User: How does this nanobody sit on its target, a PRD domain-containing protein from Enterobacterales?

Target: MVEQRLIILRQGGVIDQDIYDNMLDVVHDLENIWLIPVHNPQGEMALTHMASAFMRSRRGEQISPLDKIVLVKIEQSELYDQIVTIHHSLIEKFAVTLHPNEEGYLLVNLYGLMLSIEKD

Starting nanobody: ELQLVESGGGLVQAGGSLTVSCAASGFTLRFYIMGWSRQAPGKERELVAYIAFGNSTLYEDTVKGRFTISRDNAKNTLYLQMNSLKPEDTAMYYCARTLNRLFEGSYWGQGTQVTVSG

Reply: All structures and binding effects here are computed, not measured. Numbering is sequential along each chain, with no antibody scheme.

In the binder's CDR1, Thr28 hydrogen-bonds to target Glu78, and Arg30 to the backbone of target Glu118. Binder Phe31 lies against target Glu78, Leu79 and Glu118, and its backbone bonds to target Gln82, which binder Tyr32 also touches. Binder Ile33, Tyr50 and Ala52 gather around target Leu35, while CDR2's Phe53 meets target Ile36, Met114 and Ile117. In CDR3, Asn100 rests on target Ile33 and Trp34, Arg101 hydrogen-bonds to the backbone of target Asn32 and Ile33, and Leu102 touches target Ile33.

User: Call the best design so far the parent. What is your verdict on p.Phe53Arg: a help, a hindrance, or neither?

Reply: A large predicted help. Arginine keeps contact with target Met114 and Ile117 and adds hydrogen bonds to target Gln82 and the Trp34 backbone. Its long stem and polar tip seem to suit this mixed surface, outweighing lost packing against target Ile36 and between binder Phe31 and target Glu118. This mutant becomes the parent.

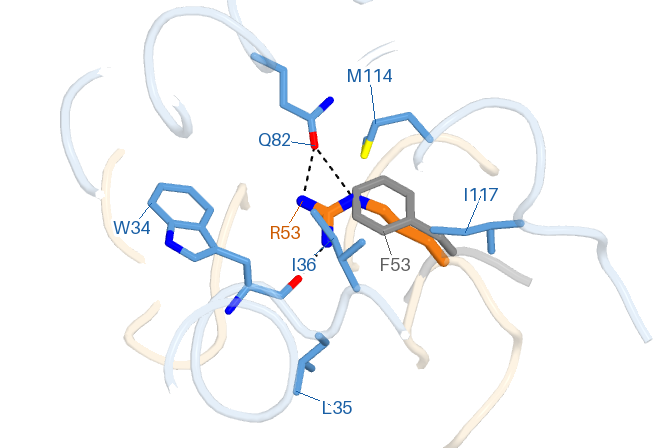
p.Phe53Arg, with the old side chain gray, the new one orange and target residues, including Trp34, Gln82, Met114 and Ile117, blue. Here and below, any dashes link polar atoms that lie close in one sampled model; some don't hold up in repeat predictions, and the text doesn't count them.

User: What happens to binding with p.Tyr32Ala, p.Ile33Val and p.Arg101His?

Reply: It is predicted to deteriorate sharply. The mutant cannot be placed reliably, so its contacts are unknown. Shortening side chains that meet target Gln82, Leu35 and Ile33 may remove too much support. The parent stays.

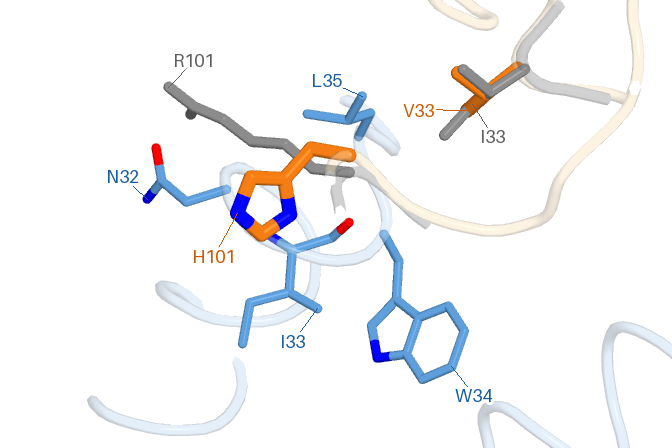
p.Arg101His and p.Ile33Val beside target Asn32, Ile33, Trp34 and Leu35.

User: Explain what p.Thr28Asn, p.Tyr50Trp and p.Ala52Val do.

Reply: They greatly impair predicted binding. Yet binder Asn28 still bonds to target Glu78, and binder Trp50 and Val52 still meet target Leu35. Crowding around that leucine is possible, but the contacts do not explain the drop.

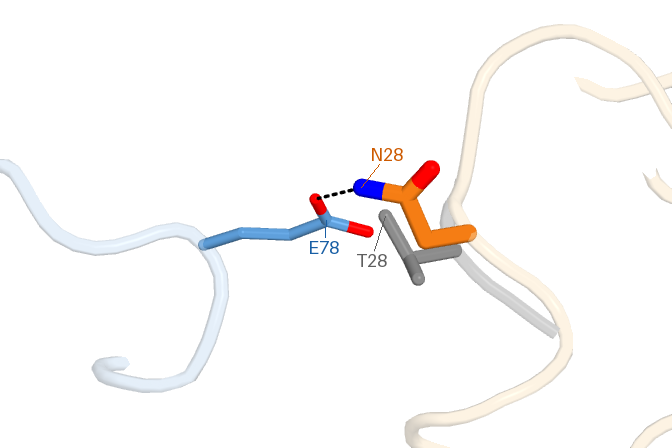
p.Thr28Asn beside target Glu78.

User: Is the interaction likely to be reinforced by p.Gly105Pro?

Reply: No, it is predicted to stay about the same. Neither residue at this CDR3 position holds onto the target. Binder Leu99 gains contact with target Thr85 while binder Leu102 leaves target Ile33, and the substitution is not kept.

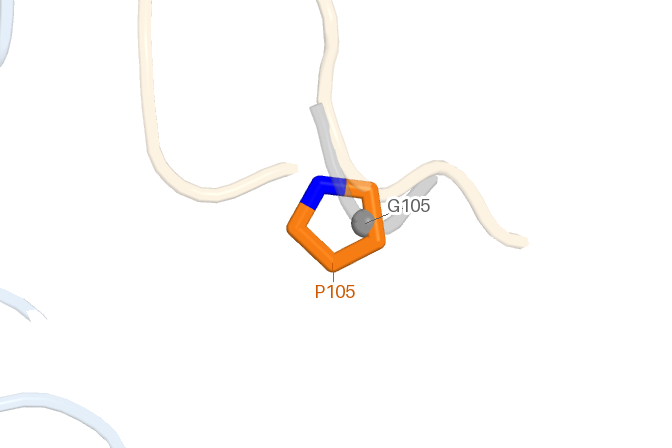
p.Gly105Pro, with no target residue near enough to draw.

User: Is p.Ile33Met a help, a hindrance, or neither?

Reply: A predicted hindrance. Methionine meets target Leu35 as isoleucine does, but binder Arg101 loses its bond to the backbone of target Asn32. The branched isoleucine may support the neighbouring loop better.

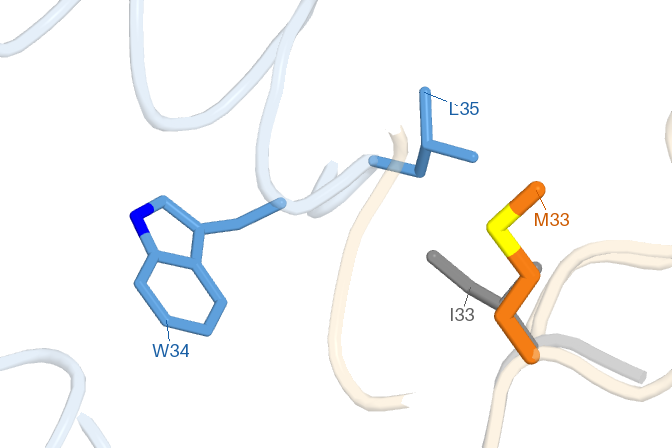
Binder p.Ile33Met beside target Trp34 and Leu35.

User: What happens when the binder carries p.Tyr32Trp, p.Asn55Gly and p.Ser106Ala?

Reply: Predicted binding improves, and all three pass into the parent. Binder Trp32 keeps the contact with target Gln82, perhaps covering it better with its broader ring. In CDR2, Gly55 gives up a faint approach to target residues 118 to 120, while CDR3's position 106 stays off the interface. Binder Leu99 gains target Thr85, and binder Leu102 loses target Ile33. No single substitution can take the credit.

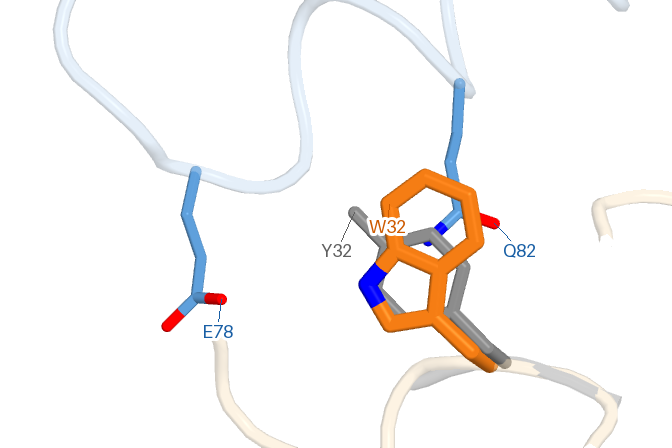
p.Tyr32Trp beside target Glu78 and Gln82.

User: Explain the effect of p.Phe27Ile, p.Trp32Ser and p.Arg53His.

Reply: They severely impair modelled binding. Binder Ser32 no longer reaches target Gln82. Binder His53 bonds to the backbone of target Leu35, but lacks arginine's links to target Trp34, Gln82 and Met114. CDR1's position 27 remains marginal, so the other two substitutions are the likelier causes.

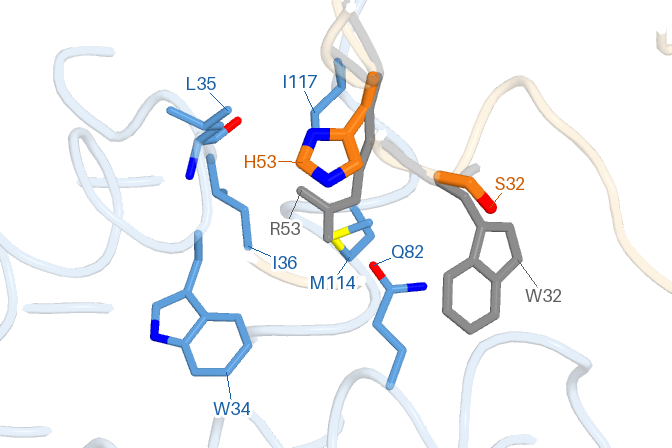
p.Arg53His and p.Trp32Ser near target Trp34, Leu35, Gln82 and Ile117.

User: Are p.Arg53Asn, p.Thr98Asp and p.Leu99Ile likely to reinforce the interaction?

Reply: No, they are expected to undermine it badly, and no dependable arrangement emerges. In the parent, binder Arg53 and Leu99 both engage target Trp34 and Gln82, while binder Thr98 makes no lasting contact. Disturbing that shared patch may be the cost.

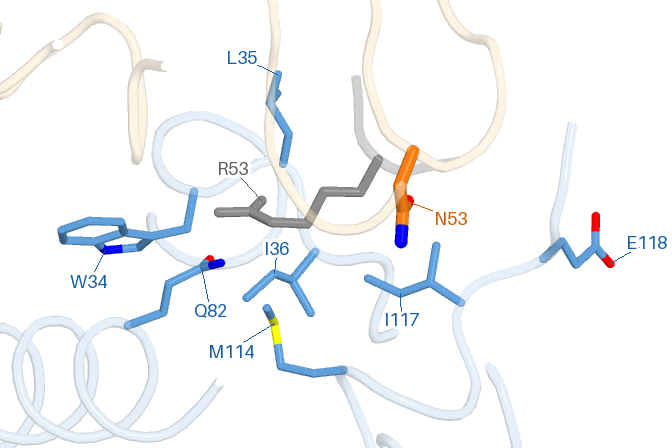
p.Arg53Asn overlaid on the parent's pose, near target Trp34, Gln82, Met114 and Ile117.

User: What is your verdict on p.Phe27Val, p.Arg53Val and p.Gly54Ser?

Reply: A major hindrance, by prediction. Binder Val53 retains only target Ile117, and its side chain cannot hydrogen-bond. Binder Ser54 picks up target Pro37, apparently too little to compensate, and binder position 27 still only grazes target Glu78.

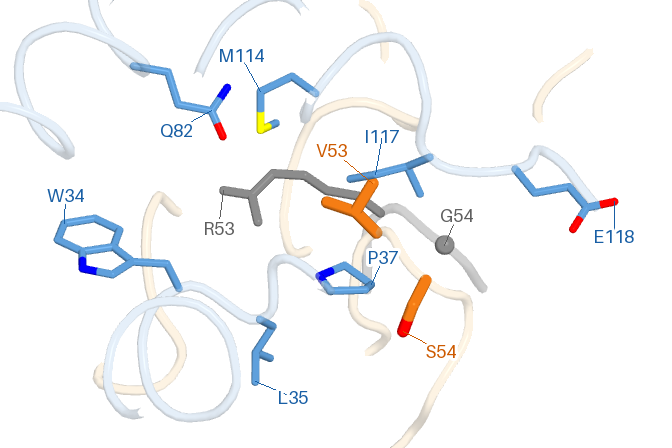
p.Arg53Val and p.Gly54Ser near target Trp34, Pro37, Gln82 and Ile117.

User: What happens with p.Arg53Ser alone?

Reply: Computed binding deteriorates steeply. Serine merely brushes target Leu35 and Ile117, arginine's hydrogen bonds vanish, and binder Phe31 loses its backbone bond to target Gln82. This isolates position 53 and suggests that polarity without reach is insufficient.

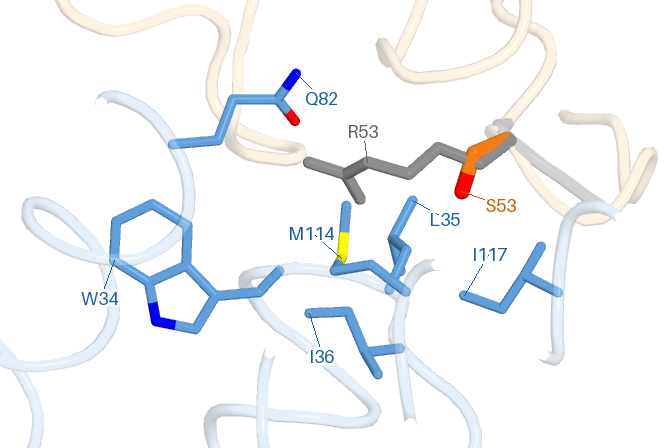
p.Arg53Ser near target Trp34, Leu35, Gln82 and Ile117.

User: Explain what p.Phe31Tyr and p.Ile33Glu do.

Reply: They strongly impair predicted binding, leaving no trustworthy placement. A charge beside target Leu35, or a hydroxyl near target Leu79, could be costly to bury, but their effects cannot be separated.

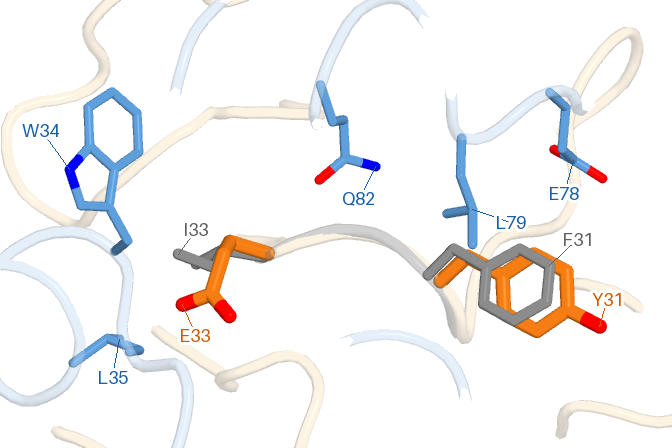
p.Phe31Tyr and p.Ile33Glu overlaid on the parent's pose, near target Leu35, Glu78, Leu79 and Gln82.

User: Is the interaction likely to be reinforced by p.Phe27His and p.Arg53Pro?

Reply: No, it is predicted to be heavily undermined. Binder Pro53 only skims target Ile117, Glu118 and Asp120, and binder His27 has no stable contact. Backbone bonds from binder Thr28 and Phe31 to target Glu78 and Gln82 also go, suggesting that CDR1 is unsettled too.

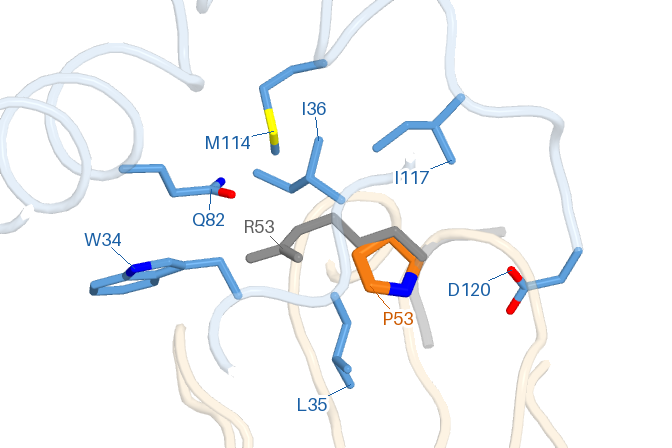
p.Arg53Pro near target Trp34, Gln82, Ile117 and Asp120.

User: Do p.Thr28Arg, p.Trp32Asn and p.Asn100Trp help, hinder, or neither?

Reply: They hinder greatly in the model. Binder Arg28 forms a salt bridge with target Glu78, but binder Asn32 hardly reaches target Gln82, and binder Leu99 loses target Thr85. Binder Trp100 meets target Ile33 and Trp34 as asparagine does, so its bulk brings no new partner.

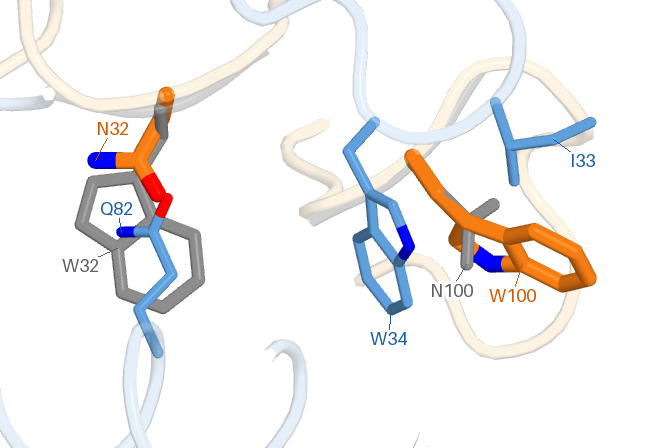
p.Asn100Trp and p.Trp32Asn beside target Ile33, Trp34 and Gln82.

User: What happens to binding with p.Gly54Ile and p.Leu99Phe?

Reply: Predicted binding stays about level, so neither is kept. Binder Phe99 covers target Trp34, Gln82 and Thr85 just as leucine does, suggesting that either hydrophobic side chain suits this patch. Binder position 54 remains peripheral.

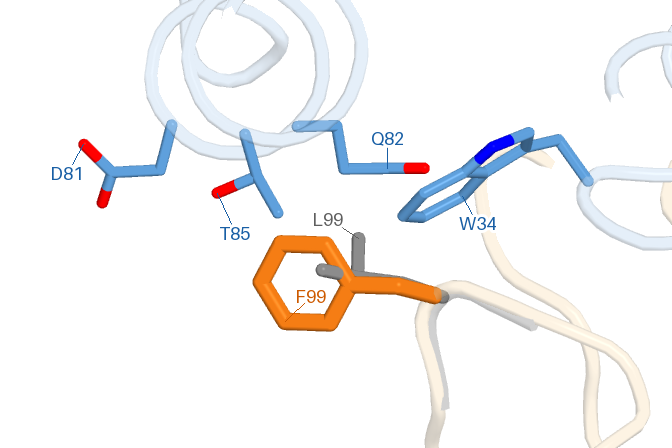
p.Leu99Phe beside target Trp34, Asp81, Gln82 and Thr85.

User: Explain the effect of p.Leu58Asn and p.Asn100Ser.

Reply: They enhance predicted binding, and this mutant becomes the parent. Binder Ser100 keeps target Trp34 but lets go of target Ile33, while CDR2's position 58 is off the interface before and after. A smaller residue may let CDR3 settle more easily, though the contacts do not establish a cause or single out either substitution.

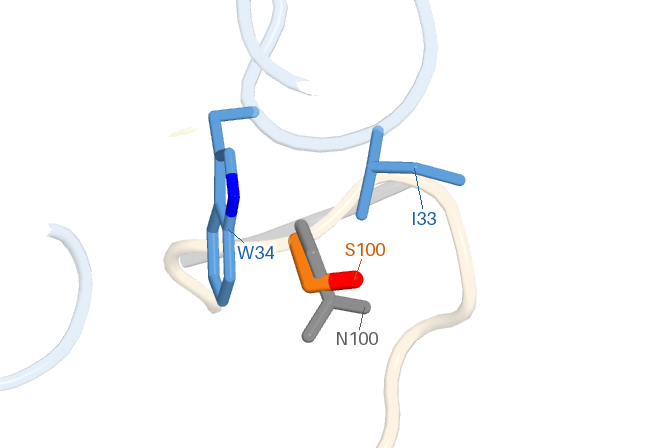
p.Asn100Ser beside target Ile33 and Trp34.

User: Are p.Trp32Arg, p.Arg53Tyr and p.Leu102Phe likely to reinforce the interaction?

Reply: No, they are predicted to undermine it severely. Binder Arg32 bonds to target Gln82 and the Glu78 backbone, and binder Phe102 keeps target Ile33. Binder Tyr53 bonds to target Gln82 but not to the Trp34 backbone, and binder Arg101 loses packing against target Ile33. Those losses may outweigh the gains.

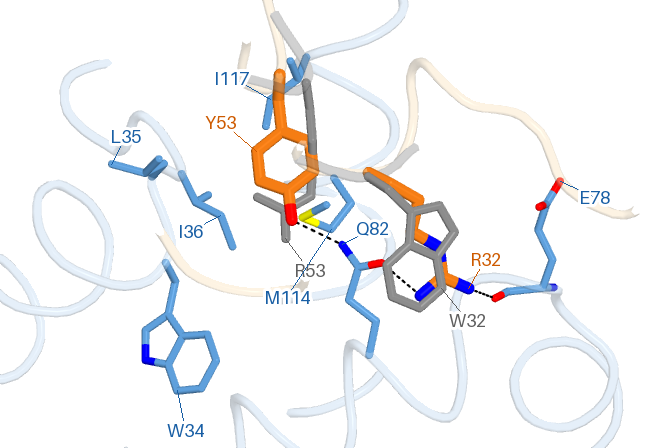
p.Arg53Tyr and p.Trp32Arg near target Trp34, Glu78, Gln82 and Met114.

User: Your verdict on p.Trp32Phe: help, hindrance, or neither?

Reply: Neither, really, by prediction. The smaller ring only grazes target Glu78 and Gln82, so tryptophan's close contact seems dispensable. The parent keeps Trp32.

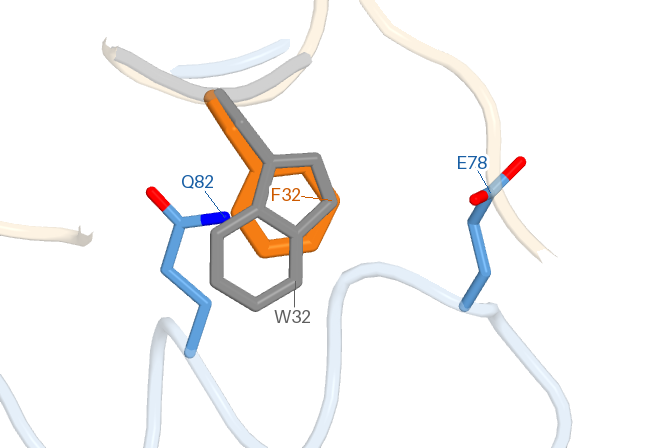
p.Trp32Phe beside target Glu78 and Gln82.

User: What happens with p.Arg53Tyr alone?

Reply: Modelled binding deteriorates. Tyrosine lies against target Leu35, Met114 and Ile117 but makes no hydrogen bond to target Trp34 or Gln82, suggesting that packing replaces only part of arginine's role.

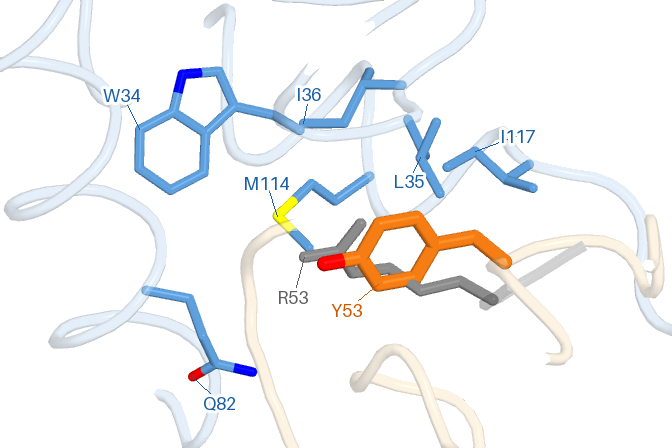
p.Arg53Tyr near target Trp34, Leu35, Gln82, Met114 and Ile117.

User: Explain what p.Ser100Trp does.

Reply: It greatly impairs predicted binding. Tryptophan touches target Ile33 as well as Trp34, but binder Arg101 loses its packing against that isoleucine. The large ring may crowd CDR3.

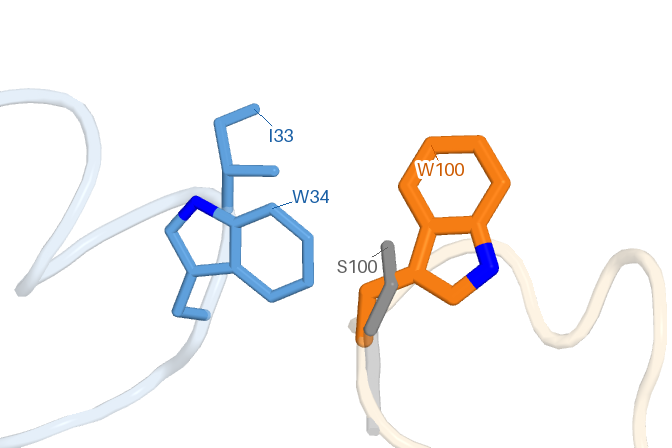
p.Ser100Trp beside target Ile33 and Trp34.

User: Which design is best overall?

Reply: The one carrying p.Tyr32Trp, p.Phe53Arg, p.Asn55Gly, p.Leu58Asn, p.Asn100Ser and p.Ser106Ala. It is predicted to bind far better than the start, with a confidently modelled interface.

Final nanobody: ELQLVESGGGLVQAGGSLTVSCAASGFTLRFWIMGWSRQAPGKERELVAYIARGGSTNYEDTVKGRFTISRDNAKNTLYLQMNSLKPEDTAMYYCARTLSRLFEGAYWGQGTQVTVSG

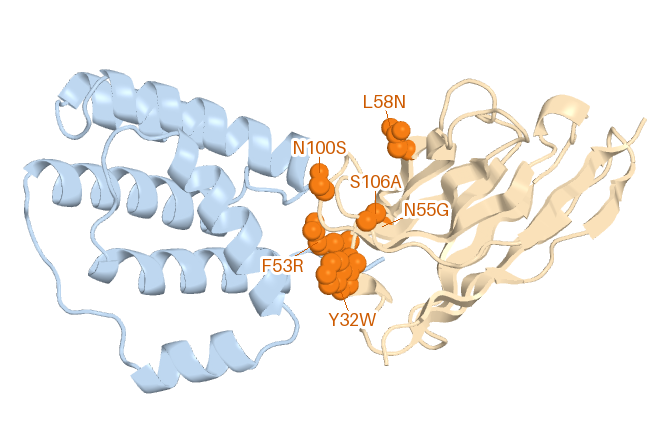
The final complex, target pale blue and binder pale orange, with side chains that differ from the start as orange spheres.

User: What does this target want from a binder?

Reply: Above all, the predictions favor arginine at binder position 53, lying along target Met114 and Ile117 and bonding to Gln82 and the Trp34 backbone. They also favor an aromatic at binder position 32 near target Gln82, leucine or phenylalanine at 99, and a small residue such as serine at 100.

The best model retains binder Thr28 and Phe31 against target Glu78, binder Ile33, Tyr50 and Ala52 around target Leu35, and binder Arg101 and Leu102 at target Ile33, though most of these are varied only in combination. The predictions argue against replacing binder Arg53, putting methionine at 33 or tryptophan at 100, and, less certainly, placing a small residue at 32 or a charge at 33.